Q: The target is an FtsJ domain-containing protein from Strongyloidea, and the sequence may be one domain of it. The binder is a 65-residue minibinder.
Target sequence: MAYCILLLGEKFKLIILDACGDVQTQTRICPANDFMKSGVIKDIARVLEDNGVLTVNIISSRDFAANEEDVLAAYEEHFKTCFLLRYSEVQRLLVCTQREGWNFDKQKKRFMKNFRNVDDRFDFGLADIIYREN
Starting binder sequence: MKISKLLLKILIIVFIALTYPEPLKNGETLDAAMIRKDGEVLKIKVIRDGDKARVSINGKEVDVN

The predicted pose of the binder on its target:
């Protein structure tokens, strides 16, 4: 279902995939099944700028570890690096980029430090939750 | 169109934390595309306003605090 993006003919520095499906047939609610298909993920990667960042919202009713592993595996095939950020007990954000030279441990560690700095600036009050869950 | 305020706050911080070494300057904007279930694309704009992040979705400002 990324065809509307391709018709726009532009690339994006930041893409947020918040595409949740019906909950009747599986435990993964977000992303919906269409966004697990290799062809769709490839289309999303194609419209992302080289230094761009994709975030994928992952929500499950159960089987959290298995579902997040499935999404990570599907998206890692199309991006230089991905990492998971837990932002609640059940909610995950997969962060993917085509940036060269990212090391998964360093990217996540550096990102978590920067997260606190930005959170403190805007006073959103989220850093302690993020540190606790990750 | 309902977007969780928690998700929106997380995304603001994520995007800004990943823009270094050139962080978002006061008055500068970040532009993002949000893809929804049926392929709907929402244009998200984040403006740094001092110690605040102001957010609009398809040109309509939303309260994130």
């Amino acid at each position: 279902m990324a065809y509307c993006i391709l018709l726009l003919g532009e690339k994006f520095k930041l893409i947020i995939l918040d595409a949740c499906g019906d909950v009747q047939t599986q435990t993964r609610i977000c992303p919906a099944n269409d966004f697990m298909k290799s062809g769709v993920i490839k289309d999303i990667a194609r419209v992302l700028e080289d230094n761009g960042v994709l975030t994928v919202n992952i929500i499950s009713s159960r089987d959290f570890a298995a579902n997040e592993e499935d999404v990570l595996a599907a998206y890692e095939e199309h991006f230089k690096t991905c990492f998971l950020l837990r932002y609640s007990e059940v909610q995950r954000l997969l962060v993917c980029t085509q940036r060269e030279g990212w090391n998964f441990d360093k990217q996540k560690k550096r990102f978590m430090k920067n997260f606190r700095n930005v959170d403190d600036r805007f006073d959103f009050g989220l850093a302690d939750i993020i540190y606790r869950e990750n | 169109m309902k977007i969780s305020k928690l998700l929106l706050k997380i995304l603001i911080i994520v995007f800004i934390a990943l823009t270094y070494p050139e962080p978002l300057k006061n008055g500068e904007t970040l532009d993002a595309a949000m893809i929804r279930k049926d392929g709907e694309v929402l244009k998200i704009k984040v403006i740094r306003d001092g110690d605040k992040a102001r957010v609009s979705i398809n040109g309509k400002e939303v309260d994130v605090n």
The structures are models, and each verdict on binding is read from how the interface looks in them; nothing here is measured. In trial 1 the swap is isoleucine 35 to arginine, on the binder's first strand. What does it do?

A: The predicted effect is strongly negative, so the parent sequence, meaning the best design so far, is still the starting one. There, the binder's Ile35 sits among the target's Ile5, Ile15, Leu17 and Phe35, while its backbone pairs with the target's Ile16 and Asp18. With arginine, the model no longer places the binder with confidence, so no new contacts can be read. The likely reason is that a charged side chain is a poor match for such a greasy pocket.

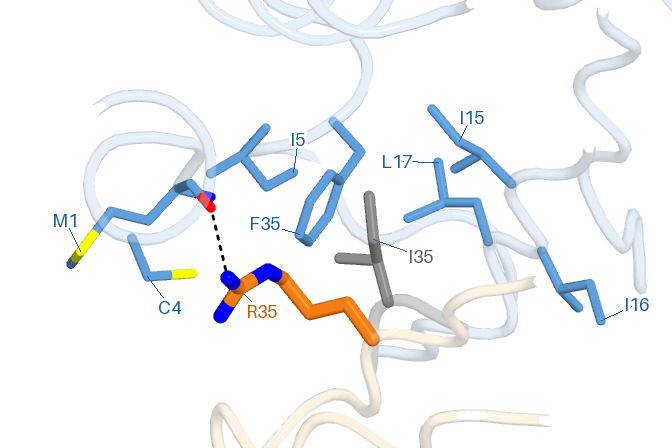
Isoleucine 35 to arginine, with the old side chain in gray, the new one in orange and target residues, including Ile5, Ile15, Leu17 and Phe35, in blue. In every panel, a dashed line is a polar contact in that particular model; the text counts only contacts that most of the models share.

Q: Trial 2 moves to the binder's first helix, with the swap lysine 9 to arginine. How does that come out?

A: Positive: the predicted effect favors arginine, and the swap is carried into the parent sequence. Lys9 lies against the target's Phe124 and Leu126; Arg9 keeps Phe124 and gives up Leu126. Both side chains are positively charged, but arginine's flat, broad end may suit an aromatic ring better.

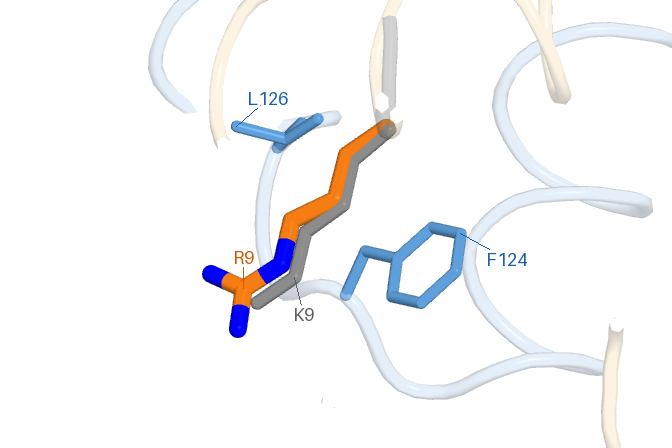
Lysine 9 to arginine, beside the target's Phe124 and Leu126.

Q: In trial 3, valine 64 becomes alanine, in the loop at the binder's C-terminal end. What is the result?

A: The predicted effect is negative, and by a wide margin; valine stays. Val64 rests on the target's Phe124, and Ala64 has no steady contact with the target at all. Alanine is probably too small to reach the ring. Elsewhere, binder residues Leu6, Leu7 and Ile10 each lose a contact, with the target's Tyr87, Asp18 and Ile130 in turn, while Lys37 gains one with Gly21.

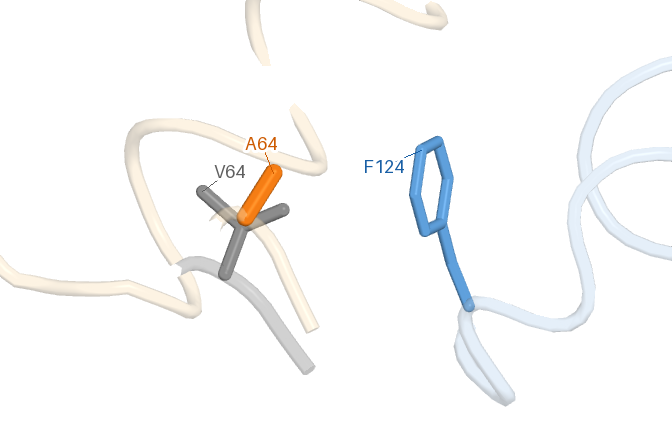
Valine 64 to alanine, next to the target's Phe124.

Q: Trial 4 is a subtle one, isoleucine 13 to leucine in the middle of the helix. Does the shape of the side chain matter?

A: It seems to, since the predicted effect is negative and isoleucine is kept. Both side chains touch the same target residues: Phe115, Val118, Asp119, Phe124 and Leu126. The visible differences lie elsewhere, as the binder's Phe15 leaves the target's Ile16 and Thr55 for Lys13, and Val64 loses Phe124. Leucine is as greasy as isoleucine but branches differently, which may be enough to disturb the packing.

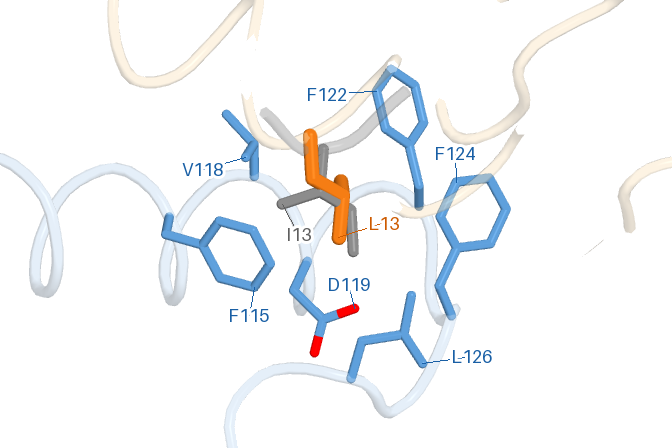
Isoleucine 13 to leucine, among the target's Phe115, Val118, Asp119, Phe124 and Leu126.

Q: Trial 5 returns to the first strand, with methionine 34 to phenylalanine. What happens there?

A: A strongly negative predicted effect, and the parent sequence is unchanged. Met34 touches the target's Ile16 and Asp18, and so does Phe34, so the contacts at the site don't explain the drop. What changes is on the helix: the binder's Ile12 loses the target's Phe122 and Phe124. Perhaps the bulky, rigid ring fits less easily than flexible methionine.

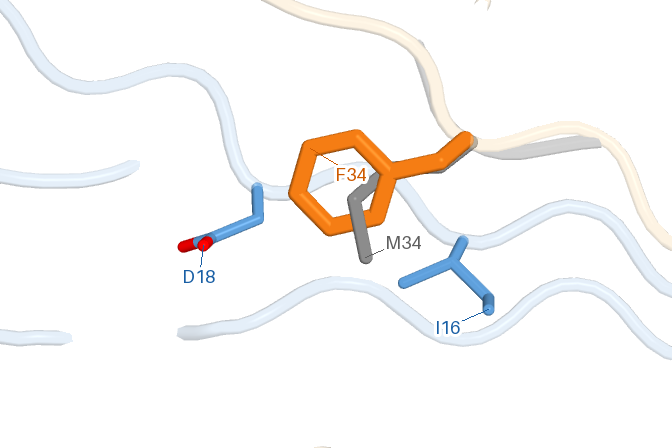
Methionine 34 to phenylalanine, with the target's Ile16 and Asp18.

Q: In trial 6 a small residue on the third strand grows: alanine 53 to tyrosine. Is the extra surface useful?

A: Not in the model, where the predicted effect is negative and alanine stays. Ala53 already touches the target's Phe122, and Tyr53 touches only that same residue. Meanwhile the binder's Ile12 loses Phe124, Ile13 loses Leu126 and Phe15 loses Ile16. Tyrosine's bulk may push the neighboring helix out of its best position.

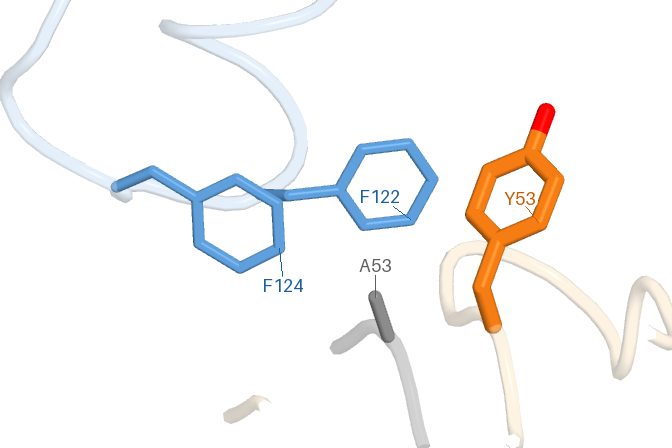
Alanine 53 to tyrosine, near the target's Phe122 and Phe124.

Q: Trial 7 tries the same position with a charge, alanine 53 to glutamate. How does this one fare?

A: The predicted effect is again negative, this time strongly so, and the parent sequence keeps alanine. Glu53 holds on to the target's Phe122 and forms a salt bridge with Arg121, yet the binder's Ile12 and Ile13 lose Phe124 and Leu126, just as they do with tyrosine. A larger side chain at 53 seems to cost more than its new contacts return, even when opposite charges meet.

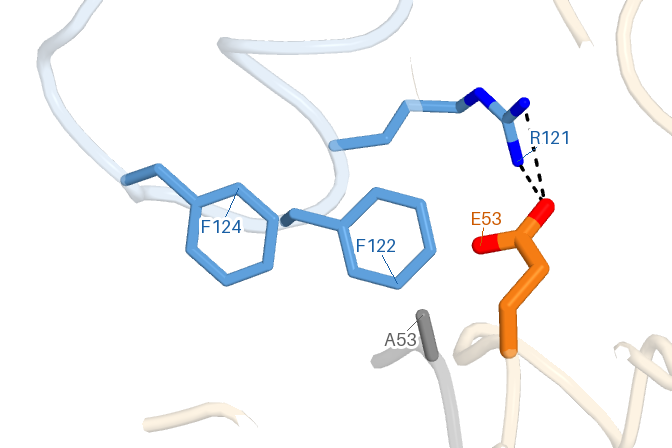
Alanine 53 to glutamate, near the target's Arg121, Phe122 and Phe124.

Q: Trial 8 takes a charge away, with arginine 36 to methionine at the end of the first strand. What follows?

A: Negative is the predicted effect, so arginine remains. Arg36 makes a salt bridge with the target's Asp18. Met36 only grazes Asp18, Ala19 and Phe35, and the binder's Leu7 also loses Asn57. An uncharged side chain can't replace the attraction between opposite charges, which is the likely reason.

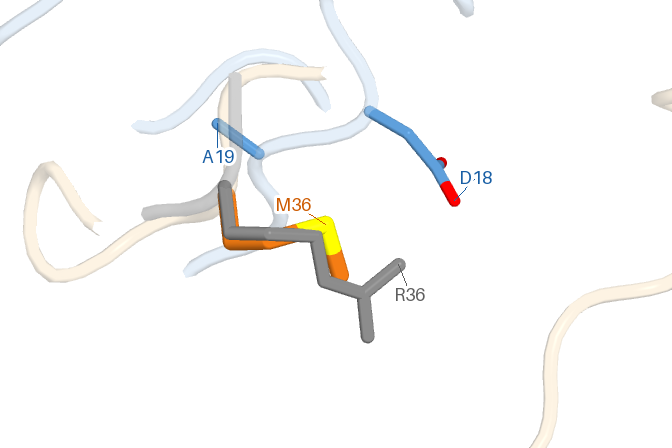
Arginine 36 to methionine, with the target's Asp18 and Ala19.

Q: Trial 9 puts a greasy residue in a loop: aspartate 51 to isoleucine. What does the model make of it?

A: It gives a negative predicted effect, and aspartate stays. Before and after, residue 51 makes only slight contact with the target's Arg121 and Phe122. Isoleucine does remove a negative charge close to the positive Arg121, which may matter. Farther away, the binder's Phe15 trades Ile16 and Thr55 for Lys13, Leu18 gains Phe83, and Val64 loses Phe124.

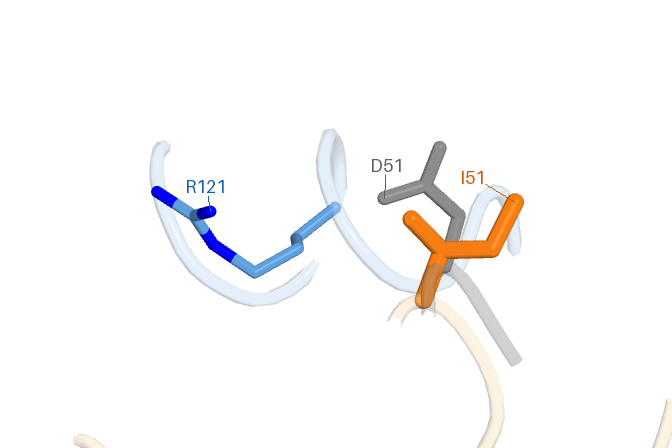
Aspartate 51 to isoleucine, close to the target's Arg121.

Q: Trial 10 is aspartate 31 to asparagine, at the start of the first strand. Does so small a swap register?

A: Yes, the predicted effect is negative, and the parent sequence keeps aspartate. Asp31 barely reaches the target's Leu14, whereas Asn31 gains backbone pairing with Lys13. That gain doesn't rescue the design. Asparagine lacks the negative charge that could favor the nearby Lys13, though the binder's Leu7 and Phe15 also lose contacts, so the cause is uncertain.

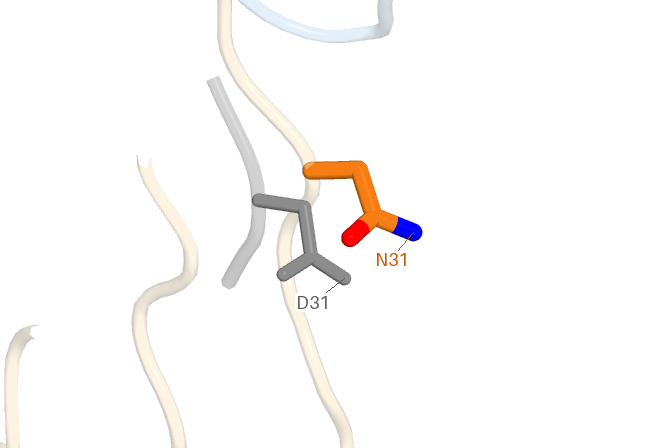
Aspartate 31 to asparagine, with no target residue close enough to be drawn.

Q: In trial 11 a helix residue is shortened, leucine 7 to valine. What is the outcome?

A: The predicted effect is negative; leucine stays. Leu7 lies on the target's Asp18 and Asn57, but Val7 makes only a glancing contact with Tyr87. Valine is shorter and probably can't span the gap. The binder's Ile10 and Ile12 lose contacts too, with the target's Ile130 and with Phe122 and Phe124.

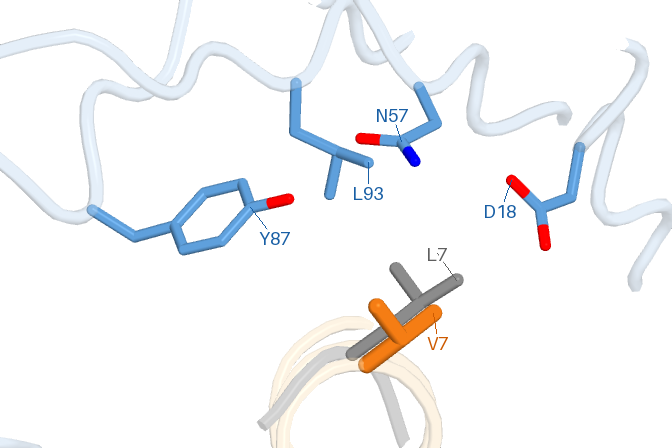
Leucine 7 to valine, with the target's Asp18, Asn57, Tyr87 and Leu93.

Q: Trial 12 goes back to position 34, now with methionine 34 to histidine. Does a polar ring do well there?

A: No, the predicted effect is strongly negative, as it is with phenylalanine, and methionine is kept. His34 still touches the target's Ile16 and Asp18 and even adds a hydrogen bond to Asp18. The binder's Ile12 and Phe15 lose contacts on the helix. Since a greasy ring and a polar one both do badly, the trouble may be the ring shape itself.

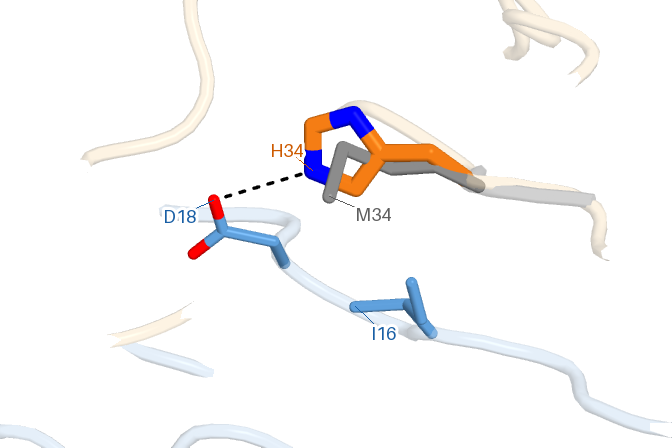
Methionine 34 to histidine, with the target's Ile16 and Asp18.

Q: Trial 13 also brings in histidine, with isoleucine 13 to histidine on the helix. How does it compare?

A: Its predicted effect is negative, so isoleucine 13 stays. His13 keeps most of the old contacts, loses the target's Leu126, and hydrogen-bonds to Asp119 through both its side chain and its backbone. The binder's Asp51 also gains a salt bridge with Arg121. None of this makes up the difference, perhaps because a polar ring is a weaker fit than isoleucine among mostly greasy neighbors.

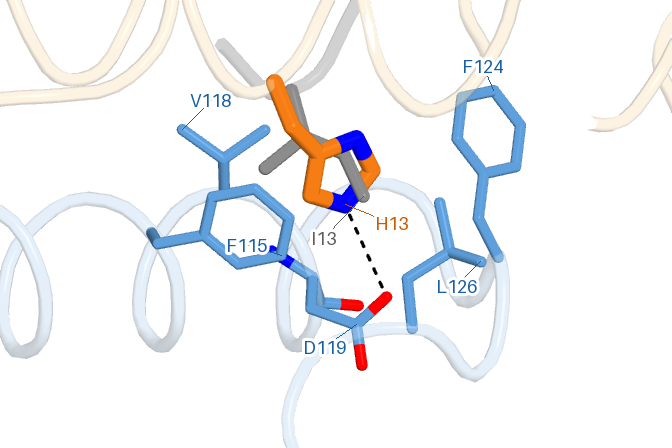
Isoleucine 13 to histidine, among the target's Phe115, Val118, Asp119, Phe124 and Leu126.

Q: Trial 14 reverses the charge at a position already changed: arginine 9 to glutamate. What does that do?

A: The predicted effect is strongly negative, and arginine 9 is retained. Both side chains touch the target's Phe124, so contact alone doesn't separate them. Charge may: an aromatic ring's face tends to attract positive groups and repel negative ones. The binder's Leu6, Ile10 and Ile12 lose contacts as well.

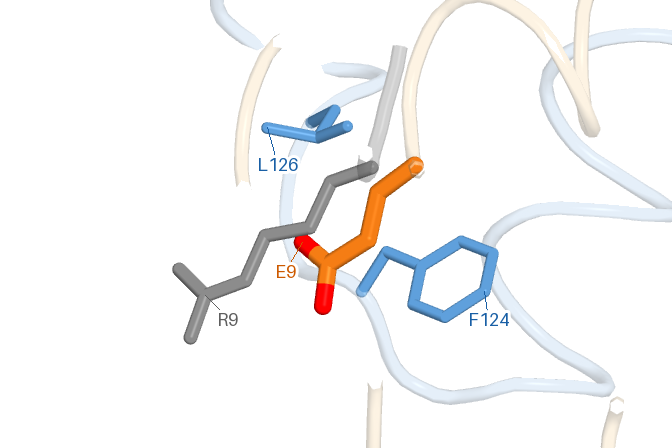
Arginine 9 to glutamate, beside the target's Phe124 and Leu126.

Q: In trial 15, on the second strand, valine 41 becomes arginine. Does the added charge find a partner?

A: It does, but the predicted effect is negative and valine stays. Val41 only brushes the target's Ile5; Arg41 rests on Ile5 and Phe12 and forms a salt bridge with Glu10. However, the binder's Lys43 loses its own salt bridge with Glu10, so one charge pair may simply replace another. Val64 loses Phe124 too.

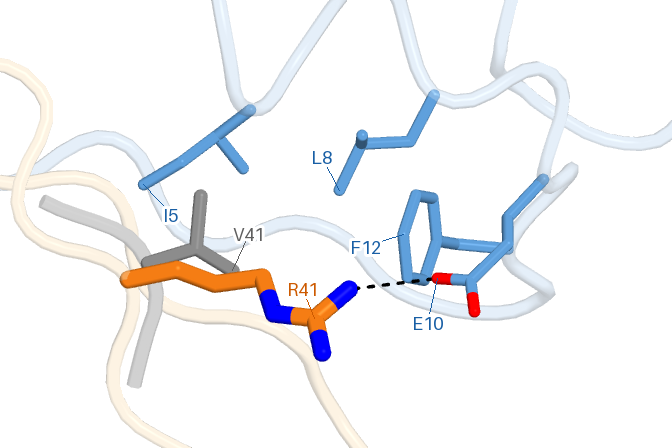
Valine 41 to arginine, with the target's Ile5, Leu8, Glu10 and Phe12.

Q: Trial 16 swaps a greasy helix residue for a small polar one, leucine 11 to serine. What is the verdict?

A: The predicted effect is positive, and serine joins arginine 9 in the parent sequence. Leu11 packs against the target's Ile16, Thr55 and Leu93. Ser11 keeps the first two, adds Leu14 and hydrogen-bonds to Thr55, while the binder's Ile10 takes up Leu93. Arg9 also gains a hydrogen bond to the backbone of Phe124. A small polar side chain beside a polar threonine is a plausible reason, despite contacts lost by Ile12 and Phe15.

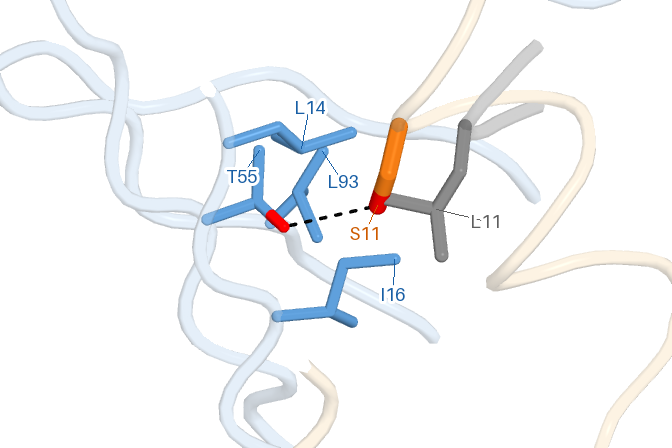
Leucine 11 to serine, with the target's Leu14, Ile16, Thr55 and Leu93.

Q: Trial 17 is lysine 37 to alanine, in the loop after the first strand. Is the lysine needed?

A: Apparently not: the predicted effect is neutral, and the parent sequence keeps lysine. Either residue touches the target's Ala19 and Cys20. Lysine has no charged partner here, which may be why losing its charge costs little. The binder's Asp51 gains a salt bridge with Arg121, without visible benefit.

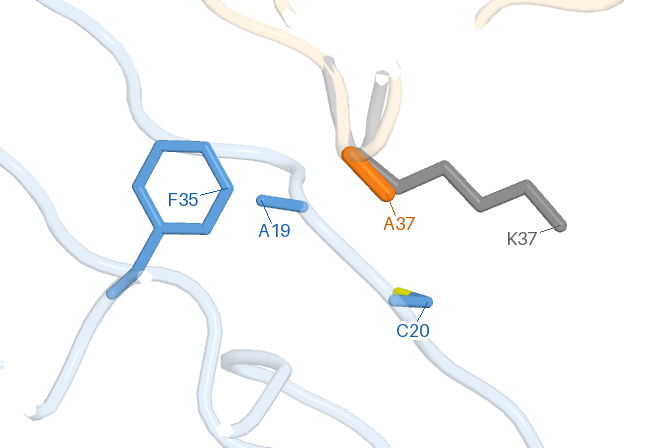
Lysine 37 to alanine, near the target's Ala19, Cys20 and Phe35.

Q: And trial 18, phenylalanine 15 to histidine on the helix?

A: This swap is also neutral in predicted effect, so phenylalanine stays. Phe15 touches the target's Lys13, Leu14 and Val53. His15 does the same and adds a hydrogen bond to the backbone of Lys13. Both are aromatic, and the new bond may roughly offset the loss of greasy surface.

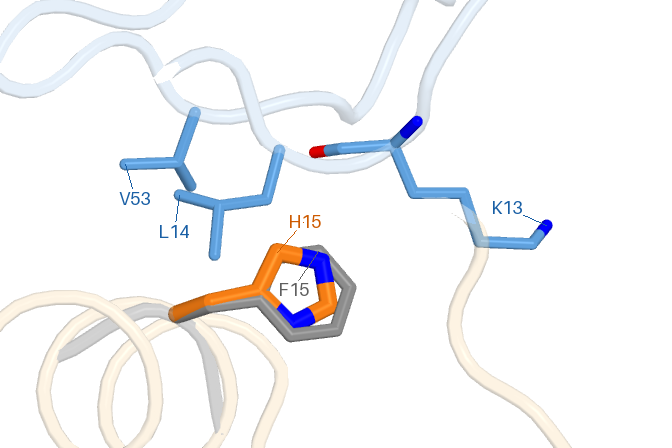
Phenylalanine 15 to histidine, with the target's Lys13, Leu14 and Val53.

Q: Trial 19 changes a loop residue after the helix, leucine 24 to glutamate. What does it do?

A: The predicted effect is negative, and leucine is kept. Neither residue has a steady contact with the target, so any influence is indirect. Arg9 loses its hydrogen bond to the backbone of Phe124, Ile12 loses Phe124 and Arg48 loses Phe122. Leu24 may help hold the binder's own fold together, but the contacts can't show that.

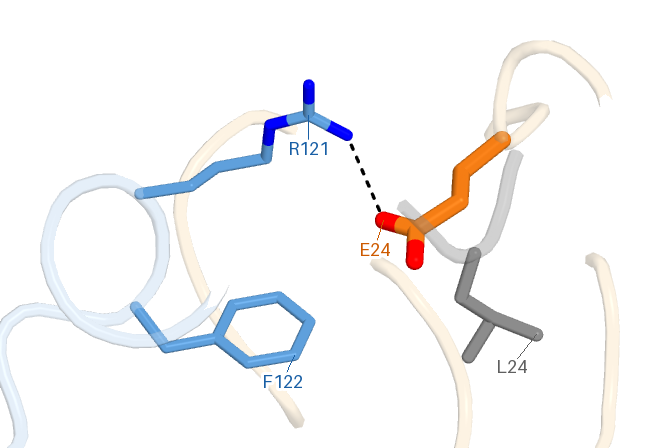
Leucine 24 to glutamate, with the target's Arg121 and Phe122.

Q: Which sequence is best overall?

A: The starting design with two swaps, lysine 9 to arginine and leucine 11 to serine. Compared with the start, the combined predicted effect is positive and large, and the modelled interface is confident.
Final binder sequence: MKISKLLLRISIIVFIALTYPEPLKNGETLDAAMIRKDGEVLKIKVIRDGDKARVSINGKEVDVN

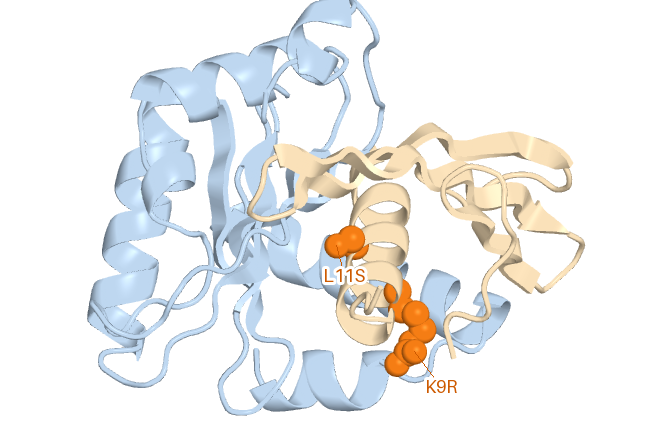
The whole final complex, with the target in pale blue, the binder in pale orange and the side chains that differ from the start as orange spheres.

Q: So what does this target want from a binder?

A: The predictions favor a helix with a mostly greasy face and a strand pairing with the target's edge. On the helix, position 13 wants isoleucine, as leucine and histidine both do worse, and position 7 prefers leucine to the shorter valine. Position 9 wants a positive charge near the target's Phe124, with arginine ahead of lysine and glutamate far behind. Position 11 is the exception to the greasy rule, favoring a small polar serine beside Thr55.

On the first strand, the backbone of Ile35 pairs with Ile16 and Asp18 while its side chain fills a greasy pocket, where arginine fails badly. Position 34 favors methionine over either ring tried, and Arg36 should keep its charge for Asp18. Val64 is worth keeping for its contact with Phe124.

Avoid enlarging Ala53, even to pair with Arg121, and avoid adding a second positive charge at 41, where it may compete with Lys43 for Glu10. Aspartates 31 and 51 and Leu24 are also best left alone, though the contacts explain them less well. Positions 15 and 37 look more forgiving, at least to the single swap tried at each. The broader lesson is that a new hydrogen bond or salt bridge doesn't guarantee a better prediction: several swaps gain one and still lose ground, often as packing shifts elsewhere.